User: A binder has to displace water from a site that mixes polar groups with greasy side chains, and make up for it with new contacts. How does a minibinder manage that on the DUF4034 domain-containing protein from Sphingomonas?

Target: MTFLLAMLIQAAAPVPGQEAQPQPLPPLHGGPAPMTCPVGGESFSAWQPGAWSTYGERPDGRPYSYLPMPFPVPECPGNKLVVFDKFSAEEIAQLPELLRSEEYRRLVVEDTAYYRAAWLAARLGRSAKESLGLLLTASWEGKDDLRATDTAARARERAVRYNAEFARRVAALPASEREVWMDARAVNALREAGRFGAAESLRMVTLRQYSVAARGNWTAYLERLAGPIARRDRSPEPLDAVPPQQVAFLCISREGSLNSFDAAFCARPEHADDIARIRAQRAKMQHN

Starting binder: MIDIHVDNLSDDDDKELIERYTDFIIEVIKELGLEEEAEEIISHLYVPESVKEYILEEFKRRS

The predicted pose of the binder on its target:
């Protein structure tokens, strides 16, 4: 269940006094829909999700899907407001000053829409849960872009900064505001940052501090991180921490660049059928 | 585990839209061999209970 992807994108209200026109069905997986900026009233088009499936998550929580993740968050073209949720009247009154601020204008140039959403959520006094969820989502972007371009390098650098900021903000939360998912994701954020001692320390504390019931599925998540932490593995996708479907894909796609642990992991018999299937599919596509 | 998501689906939506998303959900369940998990998958959709009931009944009818 992906709480962070449930941002509301509202269609514009019907125009009063006109007869309704038949509307075409939206594209199955999602597509552009008309939207009105809640500050200033600008009309624009923004992508809205429809129907999709996921097959697990990356250790940082990014869902695996045939659709790109994260979904784009609506952004007003004129004032650059990131519309990450419905805003209250009080919030709408606050937003113009935030959007004009020197800090927000710098963020528009240097940072992603999801990072700006996290920044806005915090400045509007929204819960730590909401702001940290948006920050975590912001950290998903750029980790996979391995191109040798300045654009790709800047995206990776942003992901490093957002990942580190997430870990710092979780550590700074009062105990009354902390939730197990925050600590669990912070363990992974510390591992990706190369802070392996801190990651292992937090992993053990989290397993001890929350009841078995409160931890739920986070117990298995935290157990899966023990190996990558002990190996000092900073990868966004250690093979022992991703779903089986993703293991086979990564074994093939990174065949010349697997570390020694991952190469041995790929050689395990339980992955052989999936690897063979994907190789056969790729070979068929290359001949066609 | 495979998760199926439907967004912007409510009691007020066009019947045709509800039917199209229902087809998608059932197709994914069947293609991935998740029939034994179907009731649990449908119960976690972010849609009204009436829509969940429709999807589950349609899944049973097509099974």
């Amino acid at each position: 269940m992906t709480f962070l992807l449930a941002m509301l994108i509202q269609a514009a209200a019907p125009v009063p006094g006109q007869e309704a026109q038949p509307q075409p069905l939206p594209p199955l997986h999602g597509g552009p829909a008309p939207m009105t900026c809640p500050v200033g009233g600008e009309s624009f088009s923004a992508w809205q999700p429809g129907a999709w499936s996921t097959y697990g998550e990356r250790p940082d929580g990014r869902p695996y899907s045939y659709l790109p993740m994260p979904f784009p968050v609506p952004e007003c073209p004129g004032n650059k407001l990131v519309v990450f949720d419905k805003f209250s009247a009080e919030e709408i009154a606050q937003l113009p000053e935030l959007l004009r601020s020197e800090e927000y204008r710098r963020l528009v140039v240097e940072d992603t829409a999801y990072y700006r959403a996290a920044w806005l959520a915090a400045r509007l006094g929204r819960s730590a849960k909401e702001s940290l969820g948006l920050l975590l989502t912001a950290s998903w972007e750029g980790k996979d872009d391995l191109r040798a371009t300045d654009t790709a390098a800047r995206a990776r650098e942003r992901a490093v900064r957002y990942n580190a900021e997430f870990a710092r903000r979780v550590a700074a939360l009062p105990a009354s505001e902390r939730e197990v998912w925050m600590d669990a994701r912070a363990v992974n954020a510390l591992r990706e940052a190369g802070r392996f001692g801190a990651a292992e320390s937090l992993r053990m504390v989290t397993l001890r501090q929350y009841s078995v019931a409160a931890r739920g599925n986070w117990t298995a998540y935290l157990e899966r991180l023990a190996g990558p932490i002990a190996r000092r593995d900073r990868s966004p996708e250690p093979l022992d921490a991703v779903p089986p479907q993703q293991v086979a894909f990564l074994c093939i796609s990174r065949e010349g660049s697997l570390n020694s642990f991952d190469a041995a992991f790929c050689a395990r018999p339980e992955h052989a059928d999936d690897i063979a299937r994907i190789r056969a599919q790729r070979a068929k596509m290359q001949h066609n | 585990m495979i998760d199926i998501h439907v967004d912007n689906l409510s009691d007020d939506d066009d019947k045709e839209l509800i039917e199209r998303y229902t087809d998608f959900i059932i197709e994914v369940i069947k293609e991935l061999g998740l029939e034994e998990e179907a009731e649990e998958i449908i119960s976690h959709l972010y849609v009204p209970e009436s829509v969940k009931e429709y999807i589950l009944e349609e899944f049973k009818r097509r099974s």

Reply: The structures, like every gain, loss or tie in binding, are computed rather than measured. Each trial mutates the best binder so far, called the parent, and is compared with it. Residues belong to the binder unless identified as the target's.

User: What happens with lysine in place of Asp3 and alanine in place of Leu34?

Reply: Asp3 lies in the first strand and Leu34 in the second helix, with no assignable contacts because the starting design lacks a reliable pose. The pair is computed to be favorable and is kept. Lys3 forms a backbone-to-backbone hydrogen bond with target Thr54, while Ala34 makes no lasting contact. That bond suggests strand pairing, but neither mutation can be credited alone.

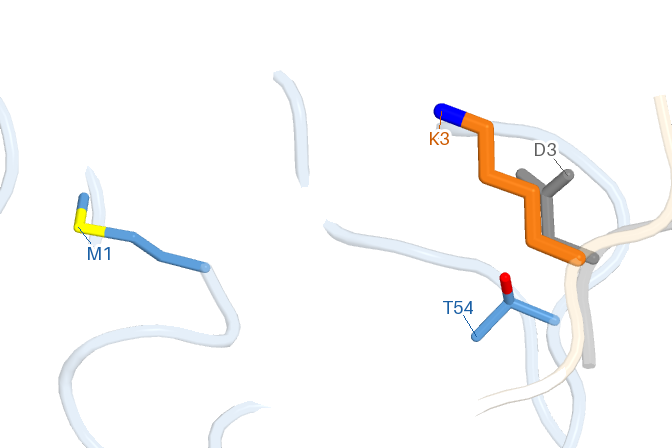
Lysine (orange) in place of Asp3 (gray), with target Met1 and Thr54 in blue. In every panel, a dashed line is a polar contact in that particular model; the description keeps to bonds found in a majority of the models.

User: And glutamine in place of Phe24?

Reply: Phe24, in the first helix, rests against target Leu28, His29, Ala51 and Trp52. This mutation is computed to be strongly unfavorable, so phenylalanine stays. No convincing pose remains, probably because a polar amide cannot replace a broad ring on this largely nonpolar patch.

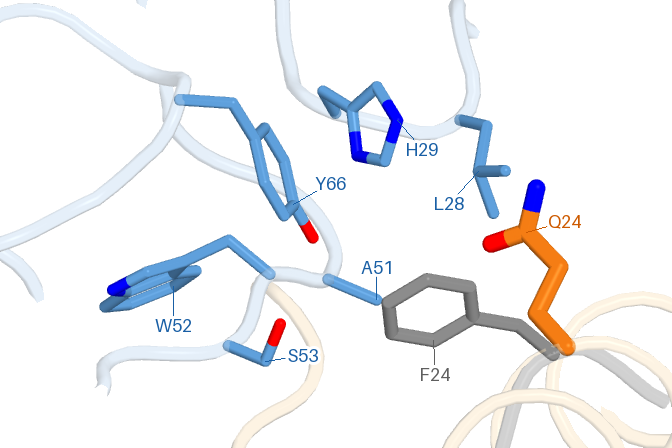
Glutamine in place of Phe24, overlaid on the parent's pose, with target Leu28, His29, Ala51 and Trp52.

User: What about aspartate in place of His5 with methionine in place of Arg20?

Reply: On the strand, His5 pairs its backbone with target Trp52, lies against target Trp52, Ser53 and Thr54, and hydrogen-bonds to that threonine. From the first helix, Arg20 touches target Leu25 and Leu28 and hydrogen-bonds to the backbone of target Pro26. Computed to be highly unfavorable, the pair is dropped. The binder has no dependable placement, and either lost side chain could be responsible.

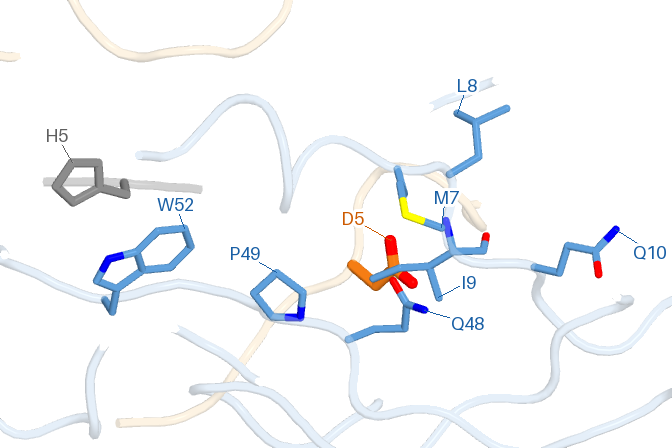
Aspartate in place of His5, overlaid on the parent's pose, with target Gln48, Pro49 and Trp52.

User: How about tryptophan in place of His5 and isoleucine in place of Asp7?

Reply: His5 lies along the target strand, while Asp7, in a loop, touches target Pro49 and shares a backbone hydrogen bond with target Gly50. The result is computed to be very unfavorable, and the parent stands. The pose becomes uncertain. Tryptophan may fail to reproduce histidine's shape and hydrogen bonding, though isoleucine could also contribute.

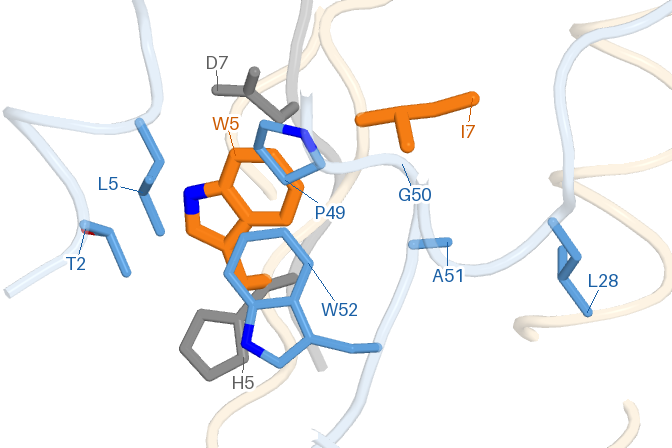
Tryptophan in place of His5 and isoleucine in place of Asp7, overlaid on the parent's pose, with target Pro49, Gly50 and Trp52.

User: And histidine in place of Ile2 with valine in place of Ile4?

Reply: Both are strand positions: Ile2 leans on target Tyr55, and Ile4 grazes target Trp52 and Ser53. Together the mutations are computed to be strongly unfavorable and are discarded. No clear pose emerges, perhaps because the strand now offers less hydrophobic surface to the target or to the binder's own core.

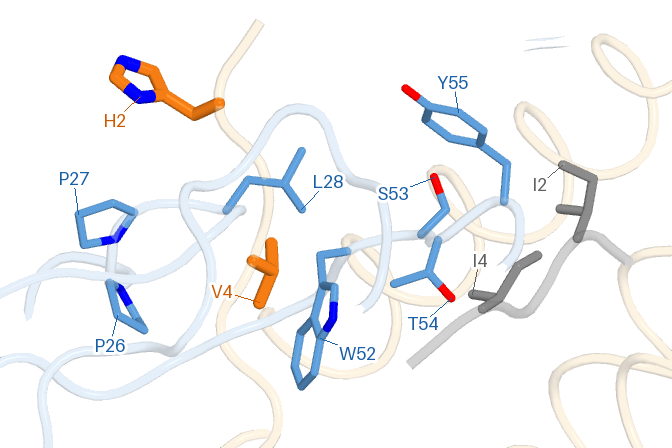
Histidine in place of Ile2 and valine in place of Ile4, overlaid on the parent's pose, with target Trp52, Ser53 and Tyr55.

User: What does asparagine in place of Leu32 do?

Reply: Leu32, in the first helix, has no persistent target contact. The mutation is computed to be strongly favorable, giving a new parent. Asn32 has no such contact either, so the contacts do not explain the gain.

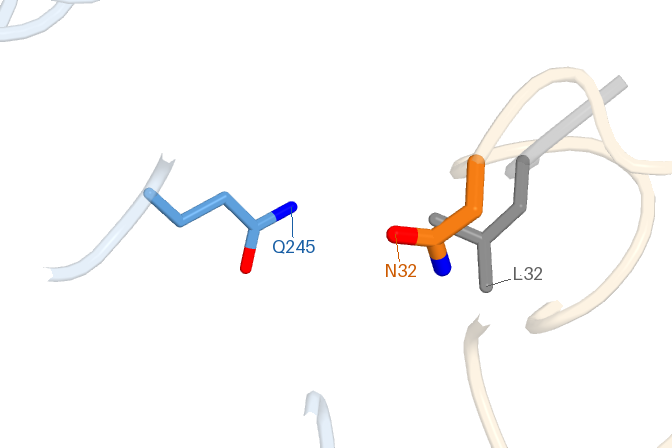
Asparagine in place of Leu32, with target Gln245.

User: How do phenylalanine in place of Arg20 and valine in place of Phe24 fare?

Reply: Arg20 reaches target Leu25, Pro26 and Leu28, while Phe24 bridges the target's loop and strand. This trial is computed to be very unfavorable, and neither mutation is kept. The binder cannot be placed reliably. Valine may be too small to span the patch, with a ring one helical turn away unable to compensate, but the two effects are not separated.

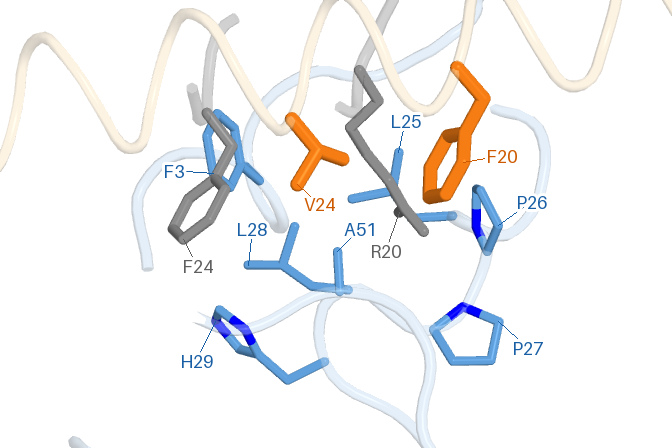
Phenylalanine in place of Arg20 and valine in place of Phe24, with target Leu25, Leu28, His29 and Ala51.

User: And asparagine in place of Ile4 with phenylalanine in place of Asp14?

Reply: Ile4 only brushes target Trp52 and Ser53, and the loop residue Asp14 has no regular target partner. The combination, computed to be highly unfavorable, is set aside. It yields no trustworthy pose. Both trials altering Ile4 end this way, hinting that it supports the binder's fold, although each includes another mutation.

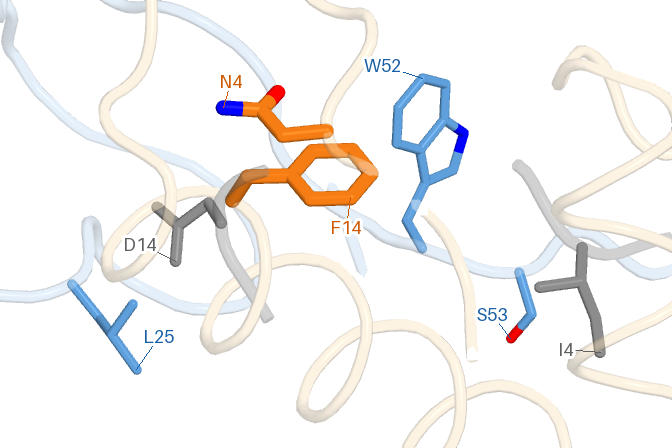
Asparagine in place of Ile4 and phenylalanine in place of Asp14, overlaid on the parent's pose, with target Leu25, Trp52 and Ser53.

User: What about proline in place of Asp7 and serine in place of Asp14?

Reply: Asp7 meets target Pro49 and Gly50, while Asp14 makes no lasting contact. The pair is computed to be roughly neutral, so the parent remains. Pro7 touches target Gly50 without the backbone hydrogen bond, and Ser14 finds no partner. Val28 gains contact with target Ser53, while His5 loses that contact and its hydrogen bond to target Thr54, and Tyr21 leaves target Gly50. The interface apparently tolerates some rearrangement.

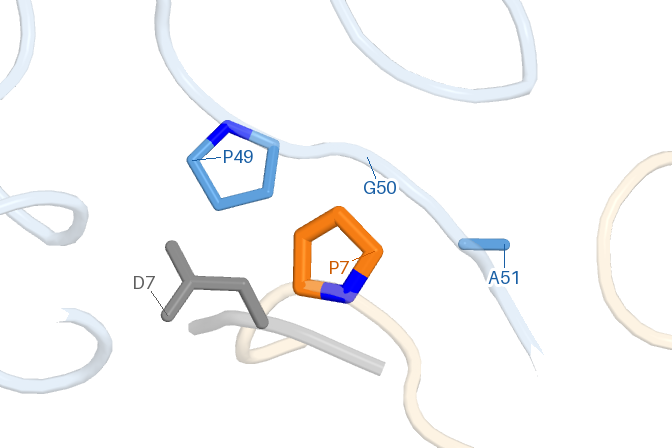
Proline in place of Asp7, with the parent overlaid on the new pose and target Pro49, Gly50 and Ala51 shown.

User: What comes of isoleucine in place of His5 and valine in place of Glu16?

Reply: His5 runs alongside target Trp52, Ser53 and Thr54, and Glu16, in the first helix, sits against target Leu25. These mutations are computed to be strongly unfavorable and are left behind. The binder no longer settles into a credible pose. Aspartate, tryptophan and isoleucine at position 5 all accompany large losses, which suggests that histidine's compact, polar ring suits this strand, though none is tried alone.

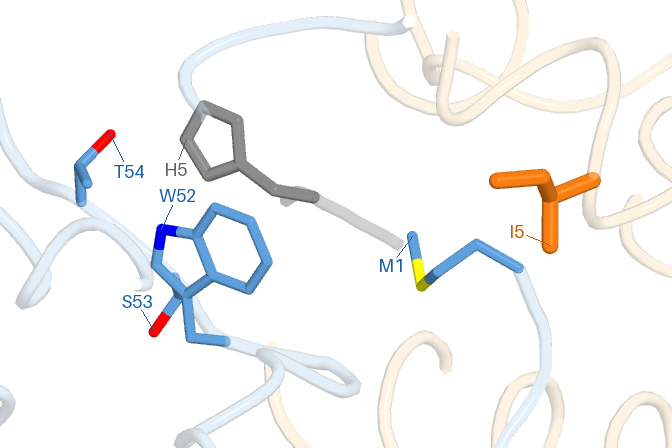
Isoleucine in place of His5, overlaid on the parent's pose, with target Trp52, Ser53 and Thr54.

User: And lysine in place of Asp7 alone?

Reply: Asp7 rests on target Pro49 and bonds to the backbone of target Gly50. Reversing its charge is computed to be about neutral and is not carried forward. Lys7 keeps the backbone bond but leaves target Pro49, while Val6 gains contact with target Ala51. A negative charge seems unnecessary here.

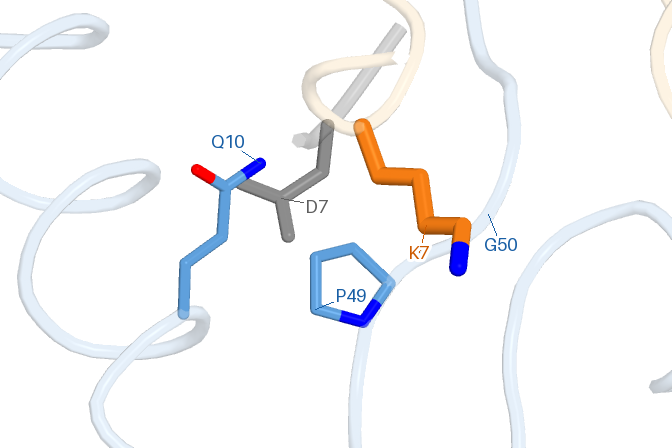
Lysine in place of Asp7, with the parent overlaid on the new pose and target Gln10, Pro49 and Gly50 shown.

User: How about alanine in place of Lys3 with threonine in place of Tyr21?

Reply: Lys3 pairs its backbone with target Thr54, and Tyr21, in the first helix, covers target Leu28, Gly50 and Ala51. The parent is retained, as the pair is computed to be unfavorable. Ala3 preserves the backbone bond, but Thr21 only skims target Leu28 and Ala51. Ile2 also loses target Tyr55, and Leu17 loses target Leu25. A plausible cause is that threonine cannot fill the space of the tyrosine ring, although losing the lysine may matter too.

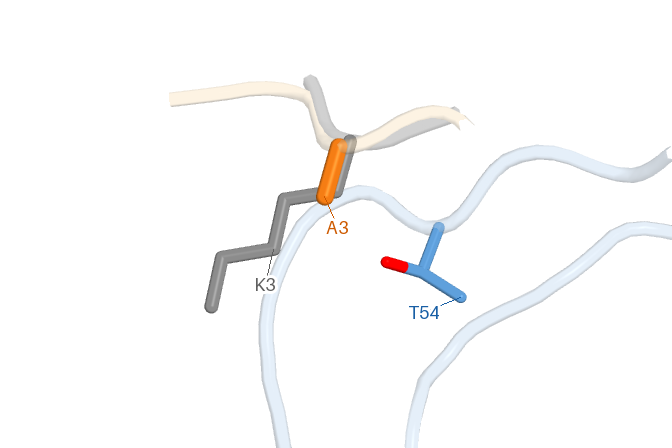
Alanine in place of Lys3, with target Thr54.

User: What do glutamine in place of Arg20 and isoleucine in place of Leu45 do?

Reply: Arg20 lies across target Leu25 and Leu28 and hydrogen-bonds to the backbone of target Pro26, while Leu45, in a loop, has no consistent target contact. This combination is computed to be favorable and becomes the parent. Gln20 still meets both leucines but lacks the hydrogen bond, and Ile45 gains no partner. Position 20 therefore seems to need neither that bond nor a positive charge. No new contact accounts for the gain, which could come from either mutation.

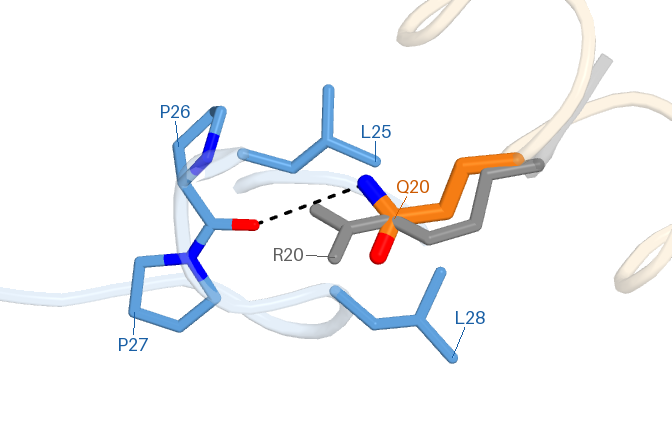
Glutamine in place of Arg20, with target Leu25, Pro26, Pro27 and Leu28.

User: And proline in place of Met1 with leucine in place of Ile2?

Reply: Met1, at the start of the chain, hardly reaches target Thr54, and in this parent Ile2 rests on target Ser53. Computed to be favorable as a pair, both mutations are carried forward. The pose shifts: Pro1 forms a backbone hydrogen bond with target Gly56, Leu2 lies against target Tyr55, and Asp7 gains contact with target Trp52. Proline's restricted backbone may help extend the strand pairing, while leucine offers a nonpolar surface to the tyrosine ring, but their shares are unknown.

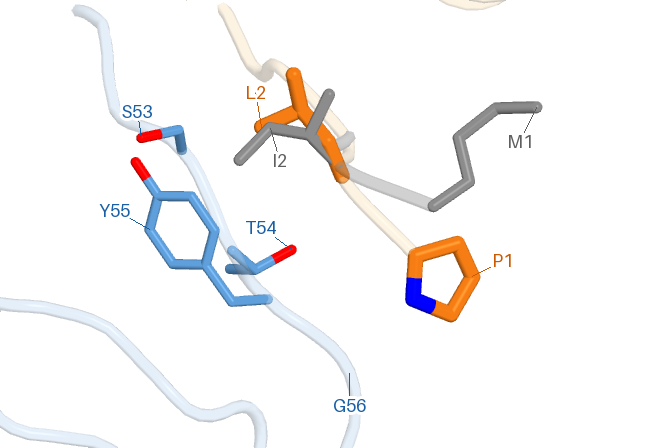
Proline in place of Met1 and leucine in place of Ile2, with target Ser53, Thr54, Tyr55 and Gly56.

User: What happens with lysine in place of Tyr21?

Reply: Tyr21 still spreads over target Leu28, Gly50 and Ala51. The mutation is computed to be unfavorable, so tyrosine stays. Lys21 makes only glancing contact with those residues, while Leu2 loses target Tyr55 and Asp7 loses target Trp52. As with threonine, the likely problem is the absence of a flat ring, which may also help seat the rest of the binder.

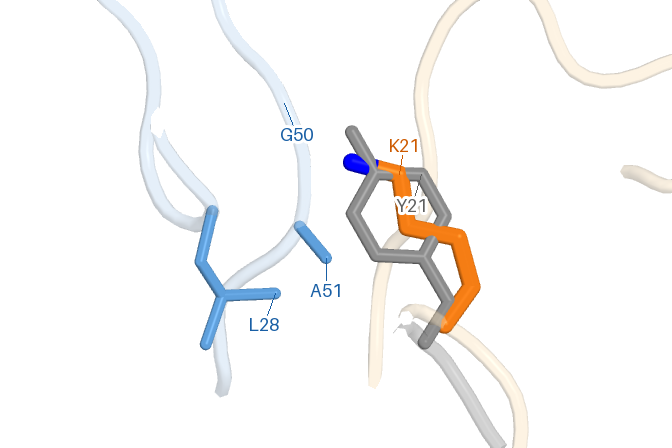
Lysine in place of Tyr21, with target Leu28, Gly50 and Ala51.

User: Which design is best overall, and what does this target want from a binder?

Reply: The best design is the current parent: PLKIHVDNLSDDDDKELIEQYTDFIIEVIKENGAEEEAEEIISHIYVPESVKEYILEEFKRRS

It carries the new residues Pro1, Leu2, Lys3, Gln20, Asn32, Ala34 and Ile45. It is computed to be far more favorable than the start, and its interface is predicted with confidence.

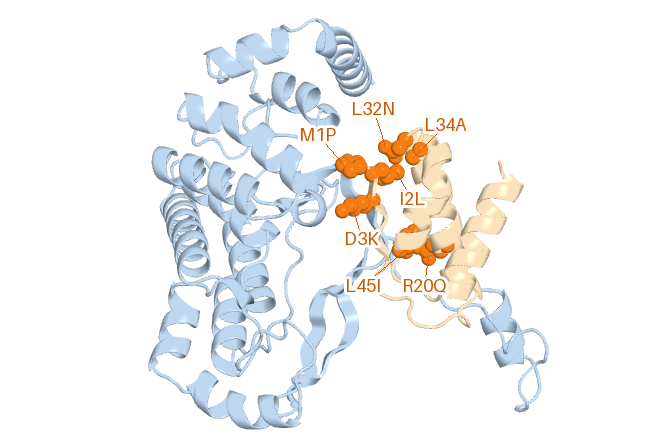
The whole final complex, with the target in pale blue, the binder in pale orange and side chains that differ from the start as orange spheres.

The predictions favor a strand laid alongside the target's own, with Pro1, Lys3, His5 and Asp7 making backbone hydrogen bonds to target Gly56, Thr54, Trp52 and Gly50, respectively. Along it, they point to an aliphatic side chain at position 2, isoleucine at 4 and histidine at 5, though that evidence comes from paired mutations. Position 7 is more permissive, accepting lysine or proline.

They also favor a helix that covers the neighboring nonpolar patch. Tyr21 and Phe24 set aromatic rings against target Leu28 and Ala51, Gln20 reaches target Leu25 and Leu28, and Leu17 meets target Pro26. At position 32 they strongly prefer asparagine to leucine, without an evident contact. What they argue against is trading either aromatic ring for a small or polar side chain and, less certainly, replacing Ile4 or His5.